# Nanobody variants against a thioredoxin domain-containing protein

The starting design is a nanobody (VHH) that rests all three CDR loops against its target, a thioredoxin domain-containing protein from Bacilli.

Target sequence, possibly one domain of the protein: MKSIVVYGAKWCSYCKKLENWLVDNEHNYEFKDIDNEVNNQELNTYDAHGIPFIIIKDNDTKHTIEGFNPEQIKNVINS

Starting design: QVQLQESGGGLVQAGESLRLSCAASGGFSSLNLLGWFRQAPGKEREFVASIPAEDGSSYAMDFVKGRFTISRDNSKNTLYLQMNSLKPEDTAVYYCAALTPGMVSIKPKMYDYWGQGTQVTVSS

Predicted structure:
Amino acid sequence: MKSIVVYGAKWCSYCKKLENWLVDNEHNYEFKDIDNEVNNQELNTYDAHGIPFIIIKDNDTKHTIEGFNPEQIKNVINS
Amino acid sequence: QVQLQESGGGLVQAGESLRLSCAASGGFSSLNLLGWFRQAPGKEREFVASIPAEDGSSYAMDFVKGRFTISRDNSKNTLYLQMNSLKPEDTAVYYCAALTPGMVSIKPKMYDYWGQGTQVTVSS
Repeated sequence: MKSIVVYGAKWCSYCKKLENWLVDNEHNYEFKDIDNEVNNQELNTYDAHGIPFIIIKDNDTKHTIEGFNPEQIKNVINS
Repeated sequence: QVQLQESGGGLVQAGESLRLSCAASGGFSSLNLLGWFRQAPGKEREFVASIPAEDGSSYAMDFVKGRFTISRDNSKNTLYLQMNSLKPEDTAVYYCAALTPGMVSIKPKMYDYWGQGTQVTVSS
């Protein structure tokens, strides 16, 4: 139904916090490591301003979230 | 509210070192990322280095790796930039900055708190 993609890095503590939160709340997600050049270039196409950068797709709509913000993620998922 | 004030700038010769300090009134407790930027005449502000206000790895741009070290002392509410092997191209106004979201960013627009800047001039 909803898909979650997280752009981040293994050295980024906020990205780790986000992954832990997603696991603890039983949300599946794909992690795209920006130390991989292809993933970094993908991130640049979104006009993203930092990491973690989260994309949540719900059929016809796409939501973007910047930073570790569980409240915003919950609002999008439960909308 | 957090207010940031830089110190430690000045005139030095190439090859010398400087340590910049940034005092954070109100402390670091409401902040997630601390950073240093610089702005040379006629150029835009550019990211130099960042460090989380809590545990986590620092990050620095390649043009300063091995020469500049970012650090912090939370007991003194102070952010530091140790600048070694200074070059004339390091001449700029140096700014400390901070942001509150849980993120890492190199974009000036994401930083909500800024100091007034301290001039660093490196003569050849």

All structures and binding effects here come from computation, not measurement. Residues are numbered sequentially along each chain, not by an antibody scheme.

In the binder's CDR3, Gly102 and Val104 form backbone-to-backbone hydrogen bonds with target Phe68 and Ile51, respectively, and Met103 lies against target Gly50. Binder Ser105, Lys107, Lys109 and Met110 gather around target His49, while binder Val104 and Tyr59 rest on target Trp11. Asn32 in CDR1 contacts target Tyr14, and Glu54 in CDR2 forms a salt bridge with target Lys17.

## Variants

1. L33R+M103I+M110E changes binder Leu33, which grazes target Tyr14, and the methionines that lie against target Gly50 and His49. The variant is predicted to bind far more loosely than the starting design, which remains the running best. No reliable binding pose emerges, so there are no new contacts to read. Putting two charges in place of nonpolar side chains may be costly, but the three effects cannot be separated.

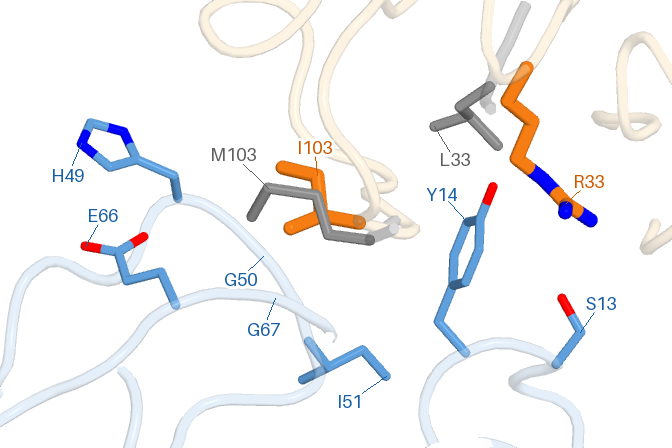
M103I and L33R near target Tyr14, His49 and Gly50, with old side chains in gray, new ones in orange and target residues in blue. These views use one predicted model apiece and draw its polar contacts as dashes; the text counts only contacts that most of the models share.

2. M110A shortens the CDR3 methionine that rests on target His49. Owing to this mutation, the modelled complex strengthens, and the variant becomes the running best. Ala110 still reaches His49, while binder Lys109 trades its hydrogen bond to that histidine for a salt bridge with target Asp47. A methyl group seems sufficient here, and removing the long, flexible side chain may let its neighbours settle more favorably.

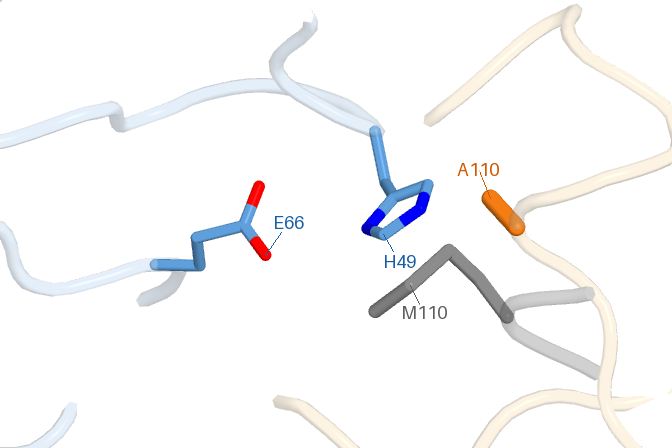
M110A with target His49 and Glu66.

3. L33P+D55E+Y59T alters binder Leu33 and Asp55, which lightly contact target Tyr14 and Lys17, and Tyr59, which leans on target Trp11. In the predictions, the combination appears to compromise binding, and it is dropped. Binder Pro33 and Pro52 now lie against Tyr14, and a backbone hydrogen bond to it passes from binder Asn32 to Ala53. Glu55 has no lasting partner, and Thr59 hardly reaches Trp11. Lost aromatic packing may outweigh the gains, though Y59T is not tested alone.

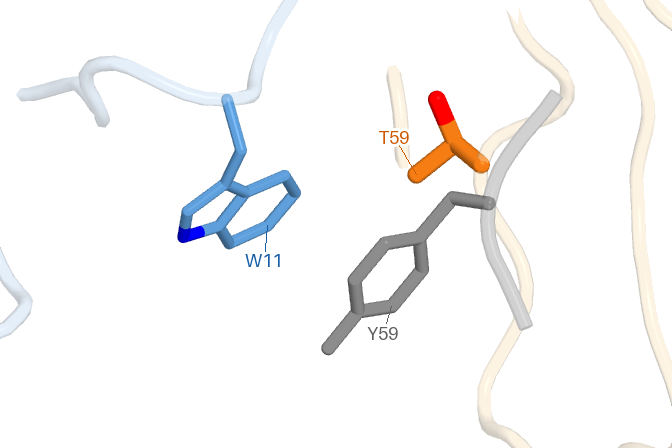
Y59T beside target Trp11.

4. G102E adds a side chain to a CDR3 position that meets the target only through a backbone hydrogen bond with Phe68. Predicted binding is tighter than for the running best, and the mutation is carried forward with M110A. Glu102 keeps the backbone bond, packs against target Tyr14 and Phe68, and forms a salt bridge with target Lys17. Binder Val104 also gains contact with Tyr14, while Met103 eases off target Gly50. Glutamate probably fits because its methylene groups can cover the aromatic rings while its carboxylate reaches the lysine.

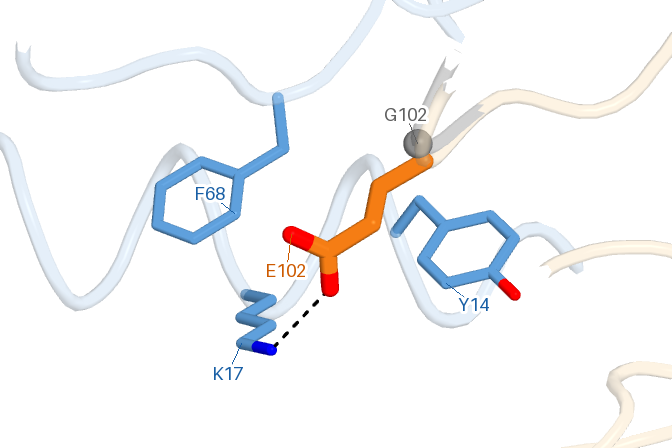
G102E among target Tyr14, Lys17 and Phe68.

5. L33F+E102Y+S105T replaces binder Leu33 at the edge of target Tyr14, Glu102 against target Tyr14, Lys17 and Phe68, and Ser105, which hydrogen-bonds to the backbone of target His49. With these mutations, the computed complex weakens greatly, and the running best stands. The nanobody has no dependable placement. Tyrosine cannot reproduce the salt bridge, and two added rings may crowd Tyr14, but no one mutation can be blamed.

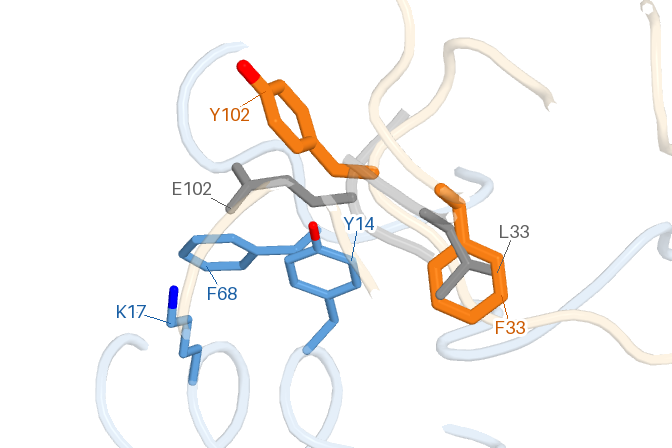
E102Y and L33F with target Tyr14, Lys17 and Phe68.

6. K109L removes the charge from the CDR3 lysine that pairs with target Asp47 and lies along target His49. In the models, the mutation appears to be about neutral, and it is not kept. Leu109 has no salt bridge and only skims His49. The lysine's contacts therefore seem to add little net benefit, perhaps because an ion pair must compete with water.

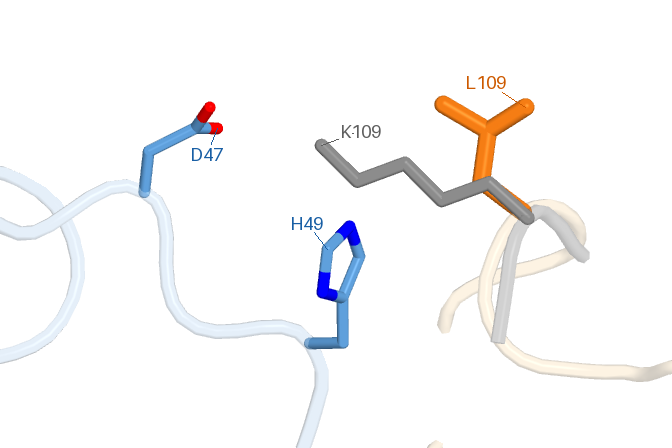
K109L near target Asp47 and His49.

7. N32I changes the CDR1 asparagine whose backbone hydrogen-bonds to target Tyr14. The variant is expected to bind more loosely than the running best and is set aside. Ile32 keeps the bond and adds packing against Tyr14, and binder Val104 gains packing against target Ile51. These contacts do not explain the loss. One possibility is that a beta-branched residue suits the loop's shape less well.

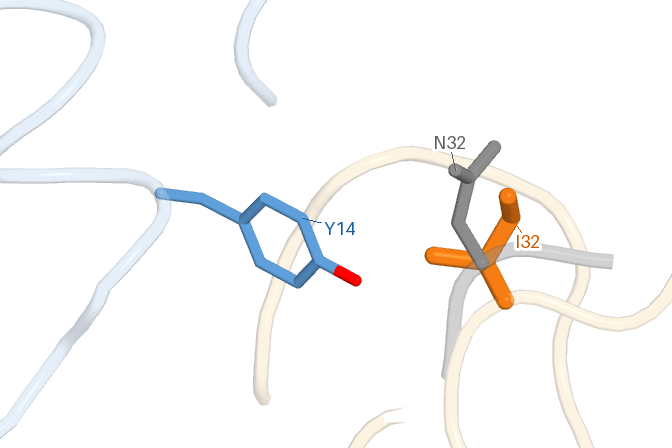
N32I beside target Tyr14.

8. M103N replaces a CDR3 methionine that now makes only glancing contacts, with target Tyr14, His49 through Pro52, Glu66 and Gly67. Owing to this single mutation, the predicted complex weakens sharply, and Met103 stays. The variant finds no convincing pose. Methionine may fill space between these target segments, where a shorter, polar amide would give up water without finding good partners.

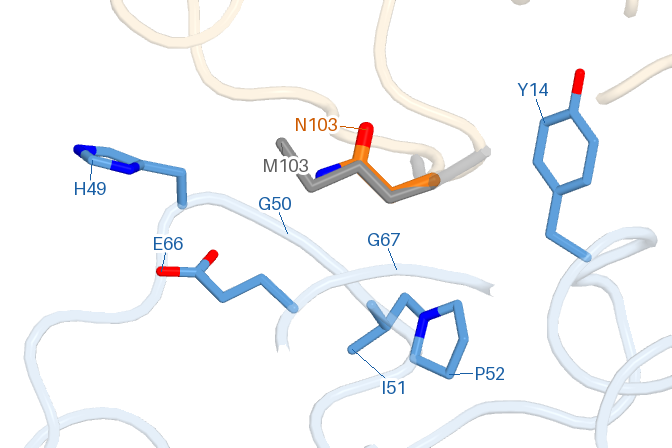
M103N with target Tyr14, His49 through Pro52, Glu66 and Gly67.

9. N32W+Y59L+K109Y reaches into all three CDRs, where Asn32 bonds to target Tyr14, Tyr59 rests on target Trp11, and Lys109 meets target Asp47 and His49. As computed, the set appears to compromise binding severely, and it is discarded. Its position on the target is unresolved. Since leucine is tolerated at 109, losing that charge is an unlikely sole cause; the new bulky rings or the loss of Tyr59 may matter more.

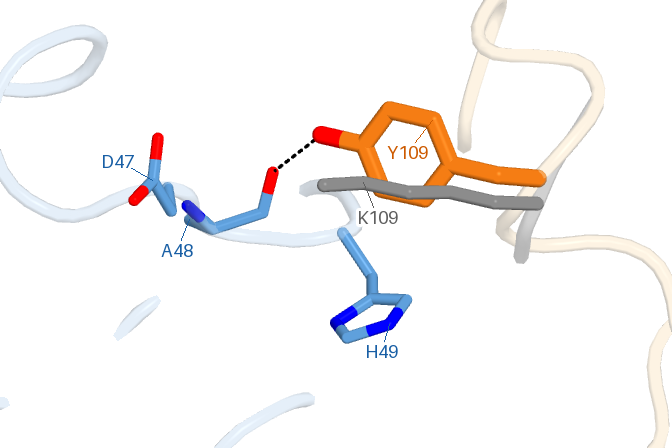
K109Y near target Asp47, Ala48 and His49.

10. L33Q puts a polar amide in place of the CDR1 leucine that brushes target Tyr14. The prediction is for looser binding than the running best, so leucine is retained. Gln33 forms a hydrogen bond with Tyr14, and binder Met103 regains its packing against target Gly50. The added contacts do not account for the result. Leucine may help support the binder's own loops in a way that glutamine cannot.

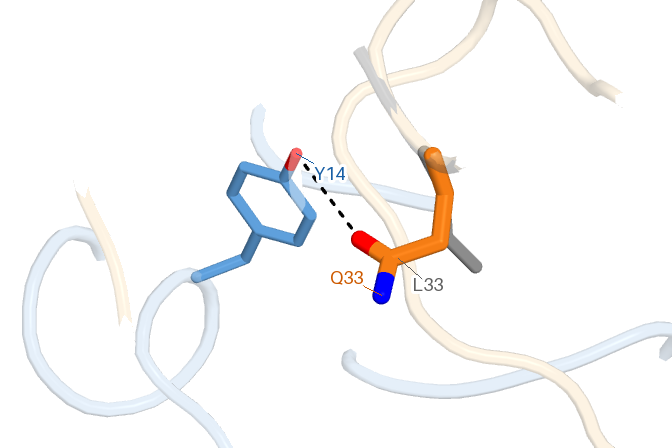
L33Q beside target Tyr14.

11. L99S+E102G+M103G trims three CDR3 side chains. Leu99 has no regular target contact, Glu102 engages target Tyr14, Lys17 and Phe68, and Met103 sits loosely near target Gly50 and its neighbours. With these mutations, the modelled complex becomes much weaker, and none is kept. No trustworthy pose is found. The set undoes the favorable G102E, and consecutive glycines probably leave the loop more flexible and the interface less filled.

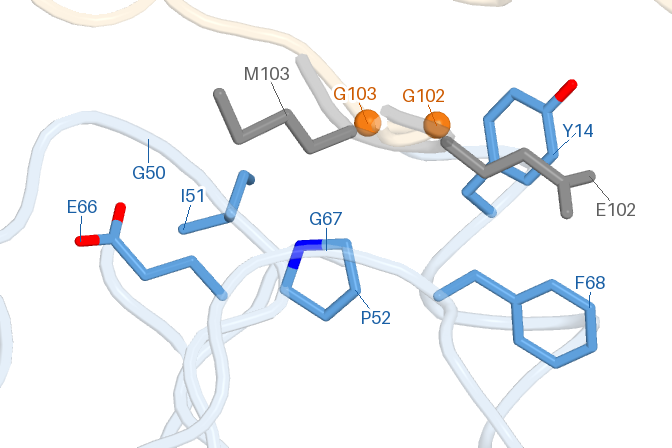
E102G and M103G with target residues including Tyr14, Gly50 and Phe68.

12. A110T slightly enlarges the CDR3 alanine that touches target His49. The mutation appears to leave predicted binding about the same, and the running best keeps alanine. Thr110 holds the His49 contact, binder Pro52 gains packing against target Tyr14, and binder Met103 settles against target His49 and Gly50. There seems to be room for a small branched side chain, although the extra contacts bring no evident advantage.

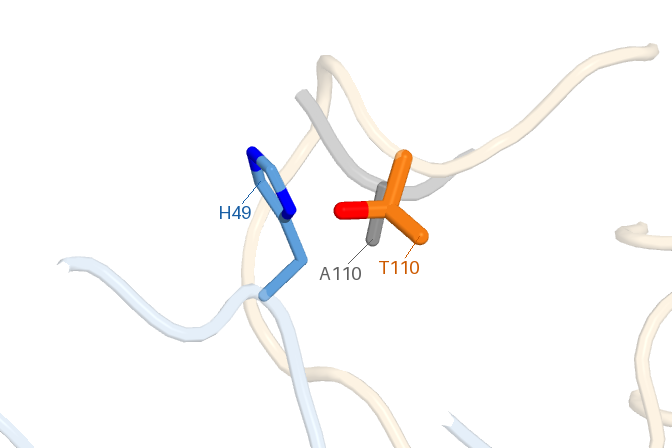
A110T beside target His49.

13. D55K+S57A+S105N changes binder Asp55, which grazes target Ser13, Ser57, which grazes target Trp11 and Ser13, and Ser105, which bonds to the backbone of target His49. The variant is predicted to be a far looser binder than the running best and is dropped. It cannot be placed with confidence. Asparagine may not fit the serine's hydrogen-bond geometry, or Lys55 may be repelled by target Lys17, but neither idea is tested separately.

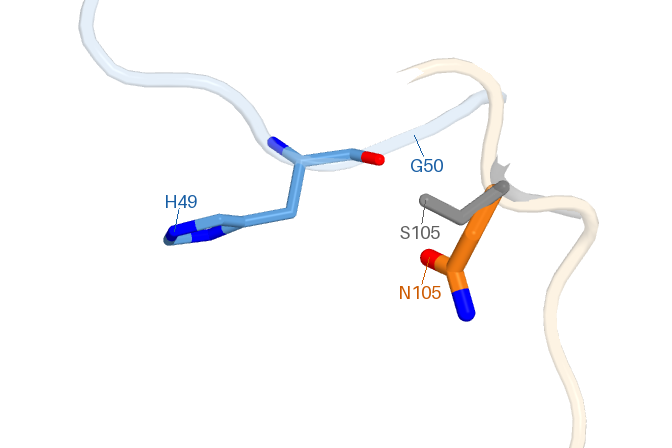
S105N near target His49 and Gly50.

14. A110P introduces proline where the binder's alanine rests on target His49. Owing to this mutation, the computed complex weakens drastically, and alanine stays. No well-defined pose remains. Because methionine, alanine and threonine all allow contact with His49, the likely problem is the backbone: proline restricts its angles and removes its amide hydrogen, which could distort CDR3.

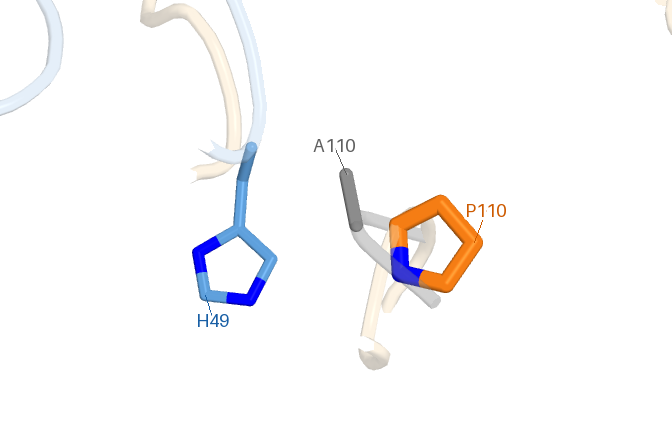
A110P laid onto the earlier design's pose, beside target His49.

15. L33I swaps the CDR1 leucine at the fringe of target Tyr14 for its beta-branched isomer. In the predictions, this appears to compromise binding, and the running best is unchanged. Ile33 makes fuller contact with Tyr14, but binder Val104 loses its packing against that ring. As with glutamine, closer contact from position 33 does not pay, suggesting that leucine's shape better suits the surrounding loops.

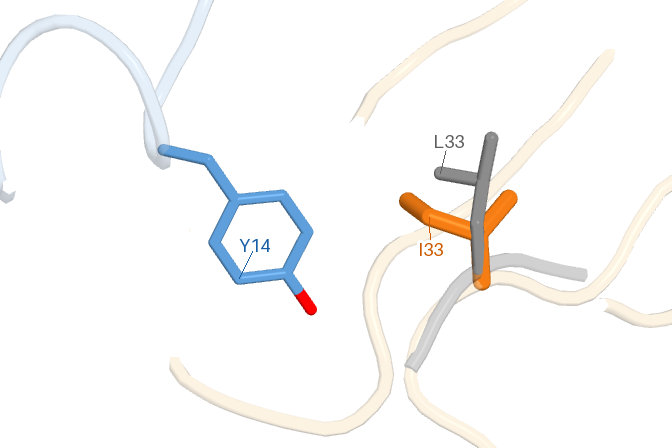
L33I beside target Tyr14.

16. E54L+P101Q+V104I changes binder Glu54 and Pro101, neither in sustained contact with the target at this stage, and Val104, which lies against target Trp11, Cys12 and Tyr14 and bonds to the backbone of target Ile51. Modelled binding is tighter than for the running best, and all three mutations are carried forward. Leu54 packs against target Ser13, Tyr14 and Lys17, Gln101 just reaches target Glu66, and Ile104 preserves the valine's contacts. Binder Pro52 also meets Tyr14. Better nonpolar coverage around that ring is a plausible reason, but the credit belongs to the set.

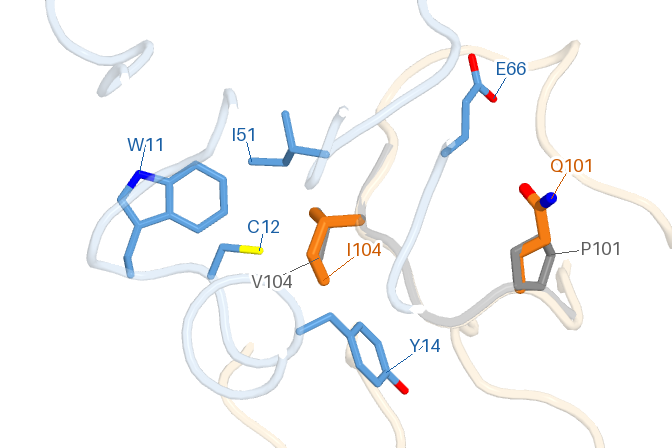
V104I and P101Q with target Trp11, Cys12, Tyr14, Ile51 and Glu66.

17. M103Y places an aromatic ring at the CDR3 methionine, which now rests on target His49. With this mutation, the predicted complex holds about as well as before, and methionine is retained. Tyr103 spreads across target His49, Glu66 and Gly67, while binder Lys107 loses its packing against His49. The gain and loss may cancel. Taken with M103N, this suggests that the position needs a sizeable, largely nonpolar side chain.

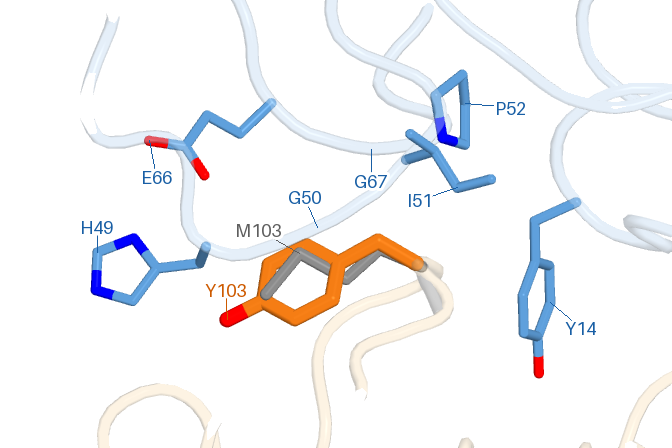
M103Y with target residues including His49, Glu66 and Gly67.

18. L33I is now made in the design carrying Leu54, Gln101 and Ile104, where binder Leu33 has no persistent target contact. As modelled, the mutation appears to compromise binding severely, and it is not kept. Ile33 again lies against target Tyr14, which does not itself explain the loss. The penalty is larger than in variant 15, possibly because the fuller packing around Tyr14 leaves less room to adjust.

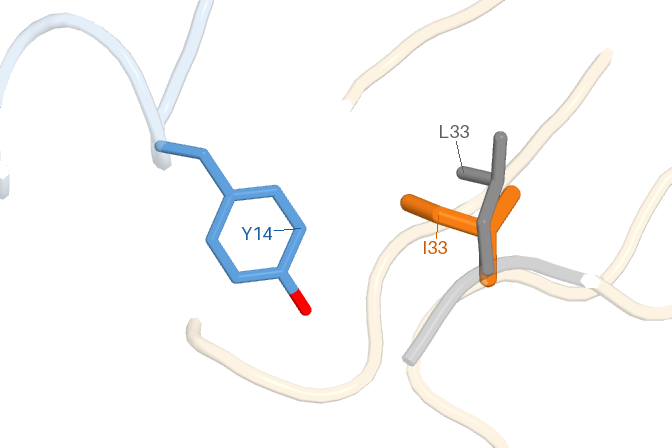
L33I with target Tyr14.

## Final design

The overall best is variant 16, which carries E54L+P101Q+G102E+V104I+M110A relative to the start. It is predicted to bind far better than the starting design, and its interface is modelled with confidence.

Final sequence: QVQLQESGGGLVQAGESLRLSCAASGGFSSLNLLGWFRQAPGKEREFVASIPALDGSSYAMDFVKGRFTISRDNSKNTLYLQMNSLKPEDTAVYYCAALTQEMISIKPKAYDYWGQGTQVTVSS

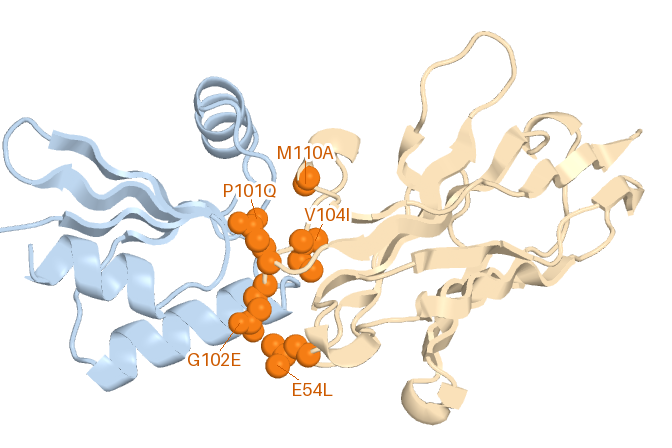
The whole final complex, with the target in pale blue, the binder in pale orange and side chains that differ from the start as orange spheres.

## What this target wants from a binder

The predictions favor a CDR3 anchored by backbone hydrogen bonds from binder positions 102 and 104 to target Phe68 and Ile51. Glutamate at 102 adds packing against target Tyr14 and Phe68 and a salt bridge with Lys17. A branched nonpolar residue at 104 covers target Trp11, Cys12 and Tyr14. Binder Tyr59 on Trp11 and Leu54 on the Ser13 to Lys17 helix extend this patch, although Leu54 and Ile104 are favored only as part of a set with Gln101.

Around target His49, the models favor a small residue at binder position 110, alanine or threonine, and a large one at 103, methionine or tyrosine. Binder Ser105 and Lys107 hydrogen-bond to the backbone of this target loop, while the charge at binder position 109 appears dispensable.

The predictions disfavor proline at binder position 110, asparagine at 103 and isoleucine at 32. They also favor leaving binder Leu33 alone: every variant that replaces it fares worse, even when the new residue makes more contact with target Tyr14.